# Fitting an antibody Fv to a charged helical face of a WXG100 protein

The site on this target, a WXG100 family type VII secretion target, posed a problem of mixed chemistry. Its helices displayed a tryptophan and a few leucines and alanines among many arginines and acidic residues. A binder had to cover the nonpolar surface while leaving the nearby charges either paired or in water.

Target sequence: MAHTFEELVEKQRAADLAHSRVLELRDRYGPPASGQWTETQSGTYETALRAWRDLARDAQTALNEYARDEGRPRADVEADVEEAATGPAQP

Starting antibody Fv: VH: QVQLVQSGAEVKKPGSSVKVSCKASGGSLSNFAIHWVRQAPGQGLEWMGGILPISGTTDYNQRFKGRVTITADESTSTAYMELSSLRSEDTAVYYCARVRSPSLTLWPLNYWGQGTLVTVSS VL: DIVMTQTPLSLSVTPGQPASISCRSSQSVLEGGVMDLLHWYLQKPGQSPQLLIYFDDIQASGVPDRFSGSGSGTDFTLKISRVEAEDVGVYYCMQTLQSPLTFGQGTKLEIK

This is the structural model for those sequences.
């Protein structure tokens, strides 16, 4: 199971986007405890939240496997991916 | 490559203030939240507050009753925590922590500085 | 404030044996009905805290498979399937659902 550094960056960006989507919905709908959410809004938020969790897990798993396969310290790989993912996405 | 390096240990008298710095080496503070957590000798961890450096948004643990001020300087990639009106009970190790998040809640604190011992004694 | 209560506060374990630490929150830490914002840290002697588990059951980077989390809502458990000497330290649970962020009191794990 081989990953490339570019793949790690893409996974991190996907997780970041999903995170931002969760926060955007929370901002738009108000906090979940407000009691004002429609059933559709609740379902949309739950879907976004699950997507974020899954993408975060996928990114972490890939980082762990890449660091192991490359024989590099996990923290160094994570820092490099964080830096690369902060910049603009490129095809 | 990203490391959080905190300023050195300090000894302070009661009633004074302390300002601890936290520098993010090898990166910027954009897209990150910076939190401050303290630990008195032999005690547990206590969240003090945090900042979103890009917007300047702050949140504080009300237990400190406005004695804590958290700031950030993006140009130097450095965050600061100032605790005023020091008491002997404020003797603790003060940690900064960084998380890649546009929010001060939800995501866990995953990168921690080395800690700064602040001793308050007469 | 959400109060996080850990049990036991101290644990002495023979190497190779399992260990289990409980964390109970004073109110649910479940976000949006689907995600528990409950995390576990280990602070080894003389070190800064390190993240072990986040969102209840996701292992942080570099954390051995012998560490696992479970639970929901208000009741959570950290398990170590086979304790090793390097696992010595103080374990904390923490919630990030709401401000102030709060930690449990800690559980000290020792080797006997």
């Amino acid at each position: 199971m081989a990953h490339t550094f570019e793949e790690l960056v893409e996974k991190q960006r996907a997780a970041d986007l999903a995170h931002s989507r969760v926060l955007e919905l929370r901002d738009r709908y108000g906090p979940p405890a407000s009691g004002q959410w429609t059933e559709t809004q609740s379902g949309t938020y739950e879907t976004a939240l699950r997507a974020w969790r899954d993408l975060a897990r996928d990114a972490q798993t890939a980082l762990n496997e890449y660091a192991r396969d490359e024989g590099r310290p996990r923290a160094d790989v994570e820092a490099d991916v964080e830096e690369a993912a902060t910049g603009p996405a490129q095809p | 490559q990203v490391q959080l390096v905190q300023s050195g240990a300090e000894v302070k008298k009661p009633g004074s203030s302390v300002k601890v710095s936290c520098k993010a080496s090898g990166g910027s503070l954009s897209n990150f939240a910076i939190h401050w957590v303290r630990q008195a000798p032999g005690q547990g961890l206590e969240w003090m507050g945090g900042i979103l450096p890009i917007s300047g948004t702050t949140d504080y643990n009300q237990r400190f009753k406005g004695r804590v001020t958290i700031t950030a300087d993006e140009s130097t990639s450095t965050a600061y925590m100032e605790l005023s009106s020091l008491r002997s009970e404020d003797t603790a190790v003060y940690y900064c922590a960084r998380v890649r998040s546009p929010s001060l809640t939800l995501w866990p604190l995953n990168y921690w500085g080395q800690g700064t011992l602040v001793t308050v004694s007469s | 404030d959400i109060v996080m209560t850990q049990t036991p506060l101290s644990l002495s374990v023979t190497p190779g044996q399992p260990a289990s630490i409980s964390c109970r929150s004073s109110q649910s830490v479940l976000e949006g009905g689907v995600m528990d914002l409950l995390h576990w840290y280990l602070q080894k002697p003389g070190q800064s805290p390190q993240l072990l588990i986040y969102f209840d059951d996701i292992q942080a980077s570099g954390v051995p498979d012998r560490f696992s989390g479970s639970g929901s809502g208000t009741d959570f458990t950290l398990k170590i399937s086979r304790v090793e000497a390097e696992d010595v330290g103080v374990y904390y649970c923490m919630q990030t659902l709401q401000s102030p962020l709060t930690f449990g009191q800690g559980t000290k794990l020792e080797i006997k």

All structures and outcomes were computed by comparing predicted interfaces, and none was measured. Binder residues carry a VH or VL label, and residues without one belong to the target. Numbering is sequential along each chain rather than following an antibody scheme. The starting design served as the first lead.

## Trial 1: VL E31F

With VL E31F, the binder was predicted to hold the target less firmly, and the edit was dropped. In CDR-L1, VL Glu31 had formed a salt bridge with Arg26, hydrogen-bonded to Tyr45 and rested against Tyr45 and Leu49. Phenylalanine could supply neither polar interaction, which probably explained the loss, although the variant could not be placed reliably.

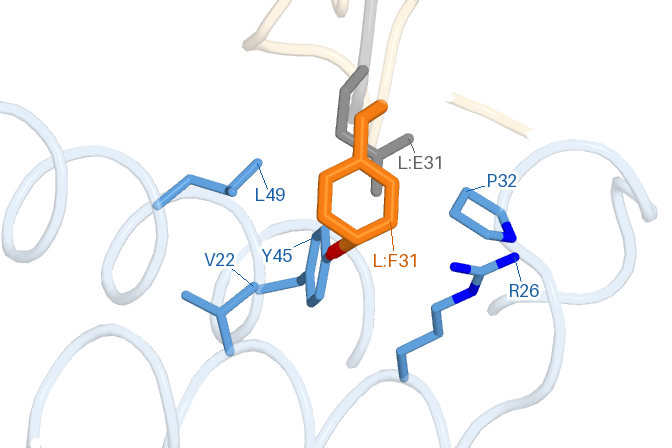
VL E31F near Val22, Arg26, Pro32, Tyr45 and Leu49, with the old side chain gray, the new one orange and target residues blue. Dashes in these pictures mark polar contacts in a single prediction; the text follows the consensus of the predictions, so the two can differ.

## Trial 2: VL Y54G

The verdict on VL Y54G was a roughly equivalent predicted binder, so the current lead stayed. The framework residue VL Tyr54 had hydrogen-bonded to Gln60, whereas glycine made no consistent contact. That bond appeared to contribute little by itself.

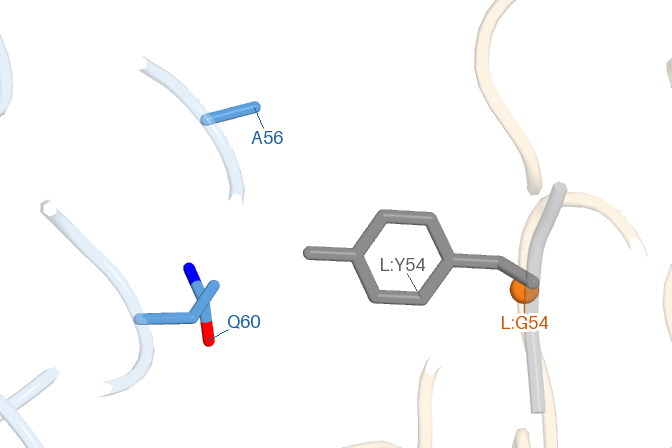
VL Y54G with target Ala56 and Gln60.

## Trial 3: VL Y54Q

VL Y54Q about matched the current lead in the predictions and was not kept. Glutamine, though capable of hydrogen bonding, did not take over the tyrosine's bond to Gln60 or find another lasting partner. This again suggested a tolerant position.

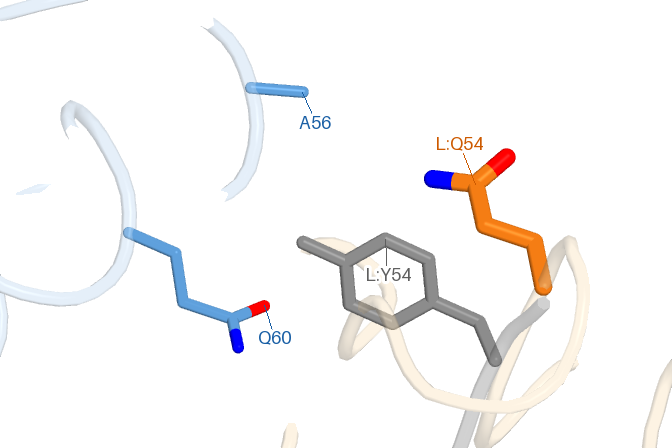
VL Y54Q with target Ala56 and Gln60.

## Trial 4: VH W107L

In this binder, VH W107L boosted predicted binding and was carried forward. The CDR-H3 tryptophan had lain against His19, Trp52 and Ala56. Leucine kept the first two contacts, and elsewhere VH Gln1 gained a backbone hydrogen bond with Asp76. A smaller hydrophobic side chain may have fitted more easily beside the two target rings, even though it reached fewer residues.

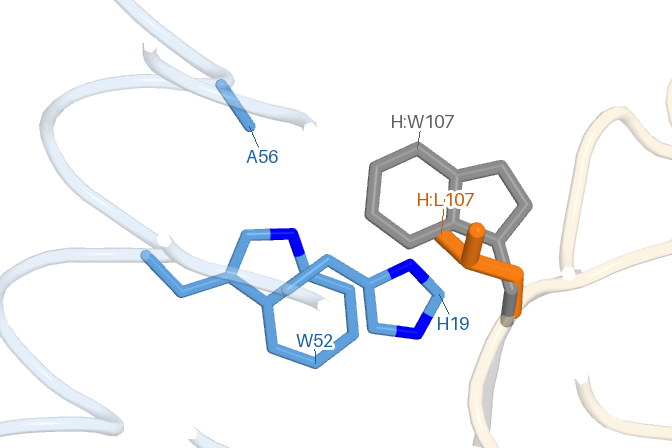
VH W107L with target His19, Trp52 and Ala56.

## Trial 5: VL E31W

The predicted outcome of VL E31W for engagement of the target was a large loss, and the current lead was retained. The edit removed the carboxylate that had paired with Arg26 and Tyr45, and no dependable bound arrangement emerged. Both aromatic replacements had now fared poorly, suggesting that nonpolar bulk could not stand in for glutamate's charge and hydrogen bonding.

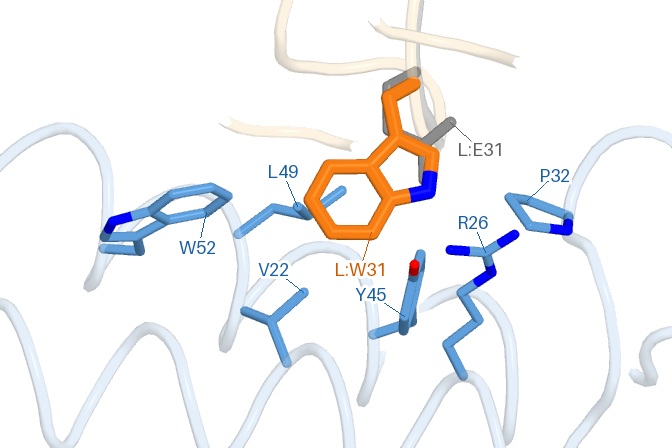
VL E31W with target Val22, Arg26, Pro32, Tyr45, Leu49 and Trp52.

## Trial 6: VH R98P

In a word, the prediction for VH R98P was better, and the edit joined the current lead. At the base of CDR-H3, VH Arg98 had formed a salt bridge with Glu82. Proline had no stable target contact, while VL Ile58 gained packing against Gln60. The contacts did not readily explain the improvement, though proline may have restrained the loop in a useful shape.

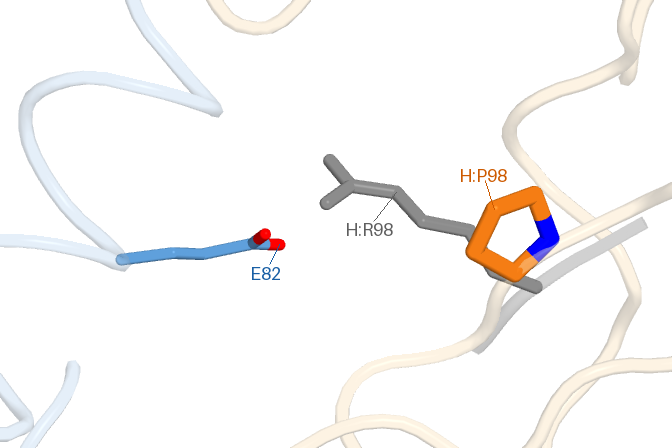
VH R98P with target Glu82.

## Trial 7: VH S101G

With VH S101G, the binder was expected to hold the target far less firmly, so serine stayed. VH Ser101 in CDR-H3 had only grazed His19, and the glycine variant's placement was uncertain. So slight a contact hardly accounted for the loss. Glycine's extra backbone freedom may have unsettled the loop.

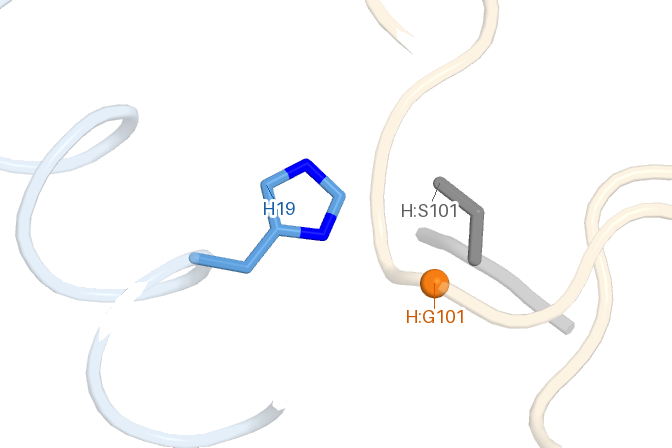
VH S101G with target His19.

## Trial 8: VL D56L

VL D56L sharply reduced predicted binding and was discarded. VL Asp56 in CDR-L2 had only brushed Arg53, and leucine found no regular partner. Elsewhere, VH Arg100 lost its packing with Glu82, VH Ser103 its packing with Leu23, and VL Tyr54 its hydrogen bond to Gln60. Changes across both chains suggested that replacing an acid near this basic patch had shifted how the Fv sat.

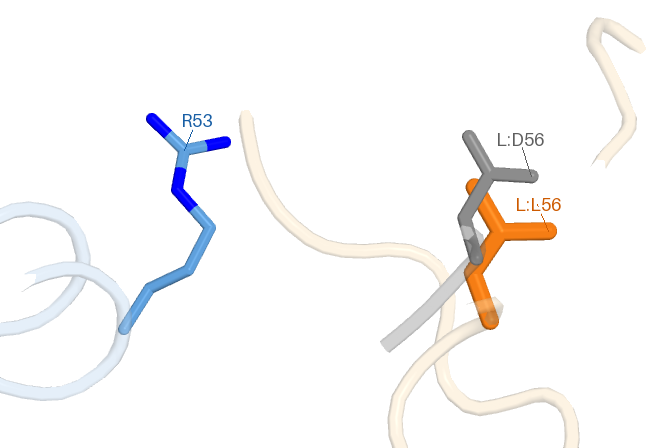
VL D56L with target Arg53.

## Trial 9: VH N110V and VH Y111H

The computed outcome of VH N110V with VH Y111H was a large loss, and neither edit was kept. At the end of CDR-H3, VH Asn110 had lightly touched Arg74 and Glu78, and VH Tyr111 had hydrogen-bonded to Glu78. Valine made no sustained contact, histidine only skimmed Glu82, and VH Arg100 no longer packed against Glu82. The trial could not show how much each edit contributed.

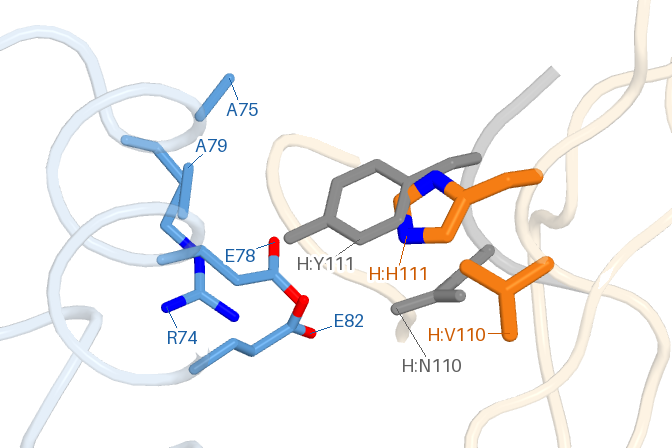
VH N110V and VH Y111H with target Arg74, Ala75, Glu78, Ala79 and Glu82.

## Trial 10: VL I58L

Put briefly, VL I58L was predicted to be much worse, and the current lead stood. VL Ile58 in CDR-L2 had packed against Arg57 and Gln60. Leucine kept only Arg57, and VL Tyr54 also lost its packing with Gln60. Since the two side chains are isomers, the result pointed to shape, with isoleucine's branch next to the backbone probably suiting this stretch of helix.

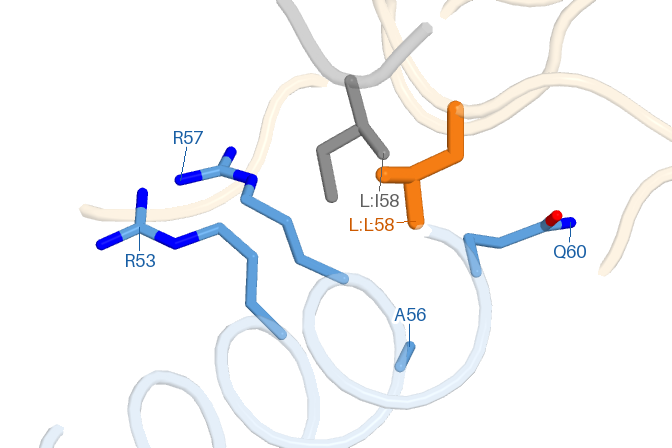
VL I58L with target Arg53, Ala56, Arg57 and Gln60.

## Trial 11: VH L106A

With VH L106A, the modelled binder held the target far less firmly, and the edit was set aside. VH Leu106 in CDR-H3 had nestled against Arg26 and Trp52. The variant gave no trustworthy pose, but alanine's methyl group was probably too short to cover the tryptophan ring and the arginine's hydrocarbon stem.

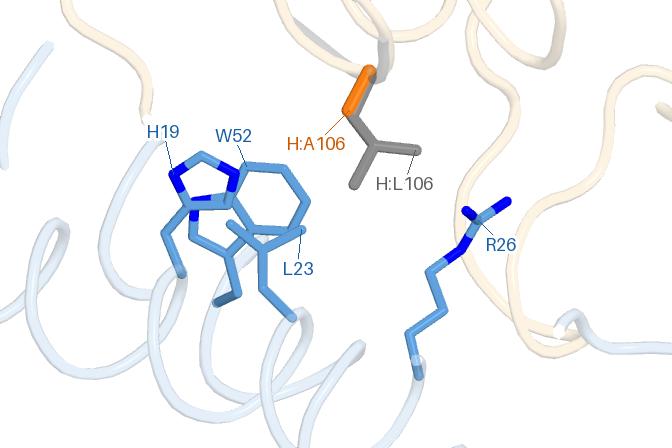
VH L106A laid onto the earlier design's pose, with target His19, Leu23, Arg26 and Trp52.

## Trial 12: VH Y111S

The verdict on VH Y111S was a binder of about equal predicted strength, so tyrosine remained. Serine lost the hydrogen bond to Glu78, and packing lapsed between VH Arg100 and Glu82 and between VL Tyr54 and Gln60. In possible compensation, VL Ser61 hydrogen-bonded to Glu78 and VL Val63 made a backbone hydrogen bond with Arg74. Losing the tyrosine was therefore unlikely to be the whole explanation for trial 9.

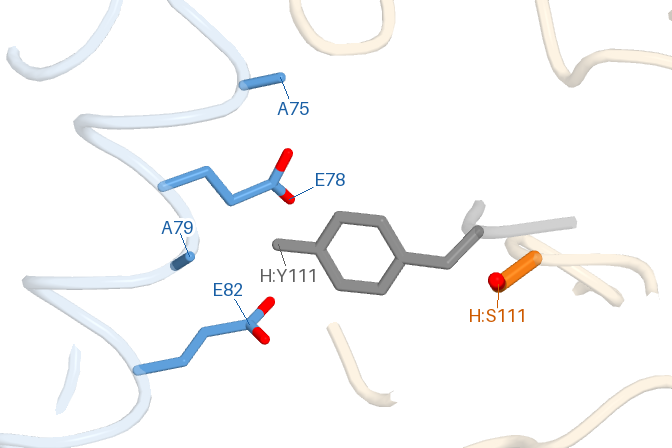
VH Y111S with target Ala75, Glu78, Ala79 and Glu82.

## Trial 13: VH R100K and VL Y54F

The pair VH R100K and VL Y54F roughly matched the current lead in predicted binding and was not adopted. VH Arg100 in CDR-H3 had formed a salt bridge with Asp16 and leaned on Glu82, whereas lysine hydrogen-bonded to Thr86. VL Phe54 still packed against Gln60 but lacked the hydroxyl to bond with it, and VL Ser61 gained a hydrogen bond to Glu78. These polar exchanges may have balanced out.

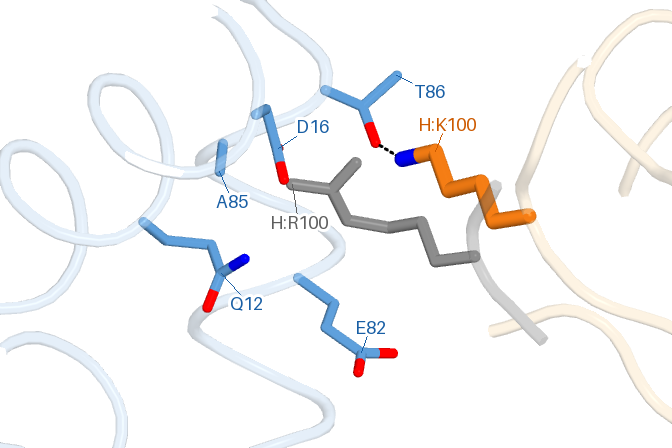
VH R100K with target Gln12, Asp16, Glu82, Ala85 and Thr86.

## Trial 14: VH L52I

VH L52I boosted computed binding and became part of the current lead. Neither leucine nor isoleucine at this CDR-H2 position made persistent contact with the target, but VH Tyr111 gained a hydrogen bond and packing with Glu82. The benefit was presumably indirect, by a route the contacts did not reveal.

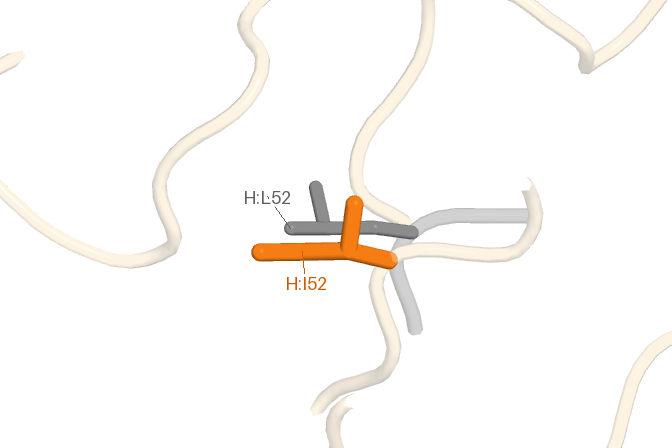
VH L52I, with no target residue close enough to be drawn.

## Trial 15: VL I58M

For predicted engagement of the target, VL I58M was a large loss, and isoleucine was kept. Like leucine, methionine held on to Arg57 but not Gln60. That glutamine also lost its packing with VL Tyr54 and its hydrogen bond with VL Ser61. A flexible, unbranched chain apparently could not reproduce isoleucine's fit.

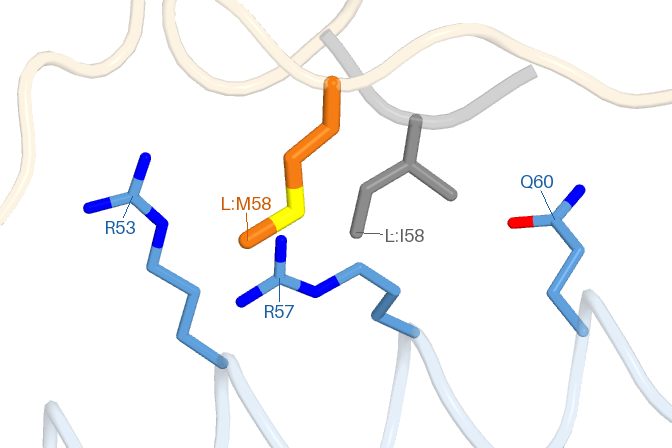
VL I58M with target Arg53, Arg57 and Gln60.

## Trial 16: VH P102R and VL V34A

In a word, VH P102R with VL V34A was predicted to be better, and both edits were carried forward. VH Pro102 in CDR-H3 had simply rested on Leu23. Arginine kept that packing, hydrogen-bonded to the Leu23 backbone and formed a salt bridge with Asp27.

In CDR-L1, VL Ala34 gave up valine's contact with Glu46 but retained the packing against Leu49 and Arg50 and the backbone hydrogen bond with Arg53. New backbone hydrogen bonds linked VL Gly33 with Arg50 and VL Val63 with Arg74. The added charge pair, a closer approach of CDR-L1, or both could have helped, as neither edit was tried alone.

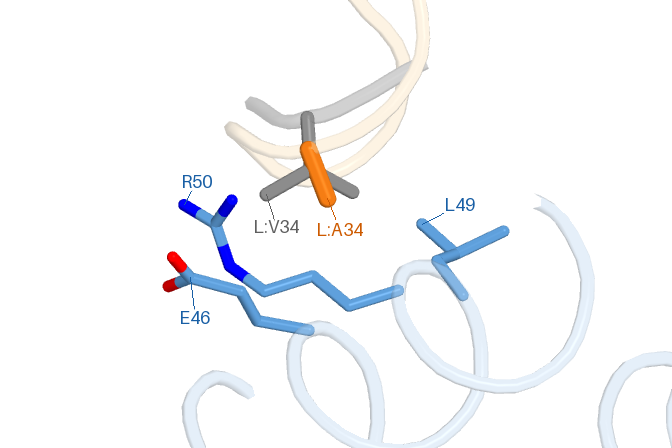
VL V34A with target Glu46, Leu49 and Arg50.

## Trial 17: VH S103G

With VH S103G, the binder was predicted to hold the target less firmly, and the current lead was unchanged. VH Ser103 had packed against Leu23, which glycine scarcely reached. Its neighbour VH Arg102 also lost its contacts with Leu23 and Asp27. As in trial 7, a glycine may have made CDR-H3 too mobile to present its side chains well.

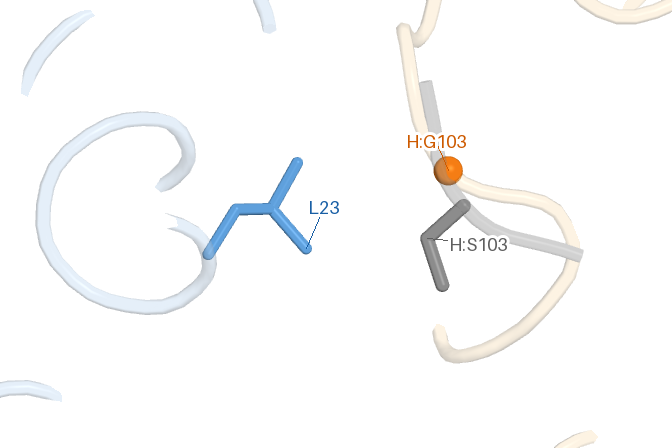
VH S103G with target Leu23.

## Trial 18: VL I58W

In this binder, VL I58W greatly reduced predicted binding and was not kept. Isoleucine had covered Ala56, Arg57 and Gln60, while tryptophan covered Arg53, Ala56 and Arg57. VH Thr105 gained a hydrogen bond to Arg26, VH Leu106 reached Leu23, and VL Gln59 made a backbone hydrogen bond with Gln60. However, VH Arg102 lost its hold on Leu23 and Asp27. The large ring may have repositioned the Fv at a cost the new contacts could not repay.

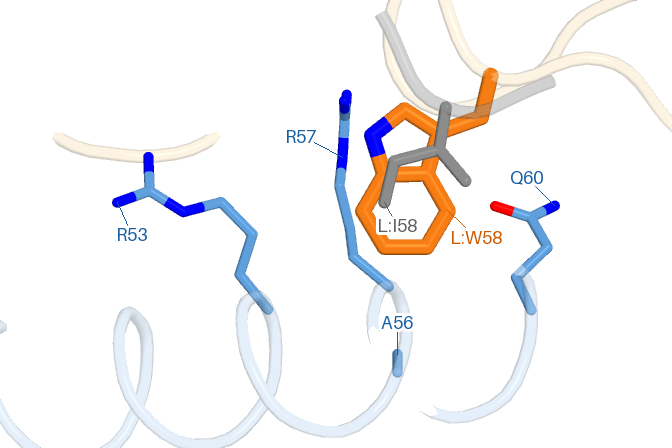
VL I58W with target Arg53, Ala56, Arg57 and Gln60.

## The best design and what the target favored

The best design was the variant from trial 16, carrying VH L52I, VH R98P, VH P102R, VH W107L and VL V34A. Its predicted binding was far better than that of the starting Fv, and its interface was modelled with confidence.

Final sequence: VH: QVQLVQSGAEVKKPGSSVKVSCKASGGSLSNFAIHWVRQAPGQGLEWMGGIIPISGTTDYNQRFKGRVTITADESTSTAYMELSSLRSEDTAVYYCAPVRSRSLTLLPLNYWGQGTLVTVSS VL: DIVMTQTPLSLSVTPGQPASISCRSSQSVLEGGAMDLLHWYLQKPGQSPQLLIYFDDIQASGVPDRFSGSGSGTDFTLKISRVEAEDVGVYYCMQTLQSPLTFGQGTKLEIK

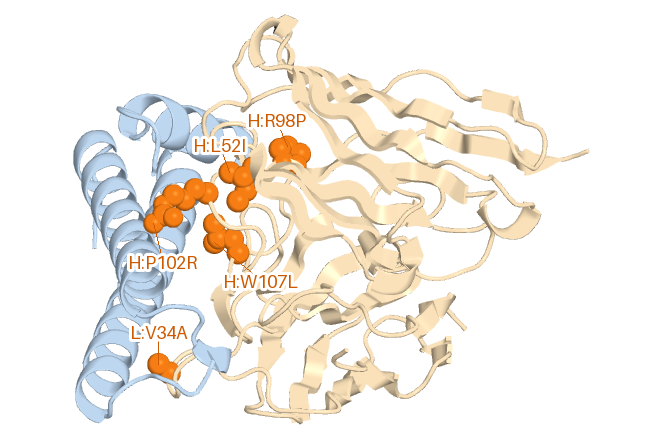
The whole final complex, with the target pale blue, the binder pale orange and side chains that differ from the start as orange spheres.

The predictions favored a hydrophobic centre around Trp52, formed by VH Leu106, VH Leu107, VL Met35 and VL Phe55. Medium-sized aliphatic side chains suited the two VH positions, where leucine did much better than alanine at 106 and better than tryptophan at 107. Against Ala56, Arg57 and Gln60, the preference was specifically for VL Ile58. Leucine, methionine and tryptophan each lost that position's packing with Gln60 and fared far worse.

Around this centre, the favored design matched the target's charges. VL Glu31 paired with Arg26, VL Asp57 with Arg57, VH Arg100 with Glu82 and VH Arg102 with Asp27. Of these, only VL Glu31 was tested alone, and VH Arg102 was favored together with the small VL Ala34. Proline at VH 98 and isoleucine at VH 52 helped without steady contacts of their own, while VL 54 and VH 111 could each give up a hydrogen bond at little predicted cost.

The predictions argued against aromatic residues at VL 31, glycine at VH 101 or VH 103, leucine in place of VL Asp56, and the pairing of VH N110V with VH Y111H. Overall, they favored closely fitted hydrophobic side chains bordered by complementary charges, probably held on loops with little slack.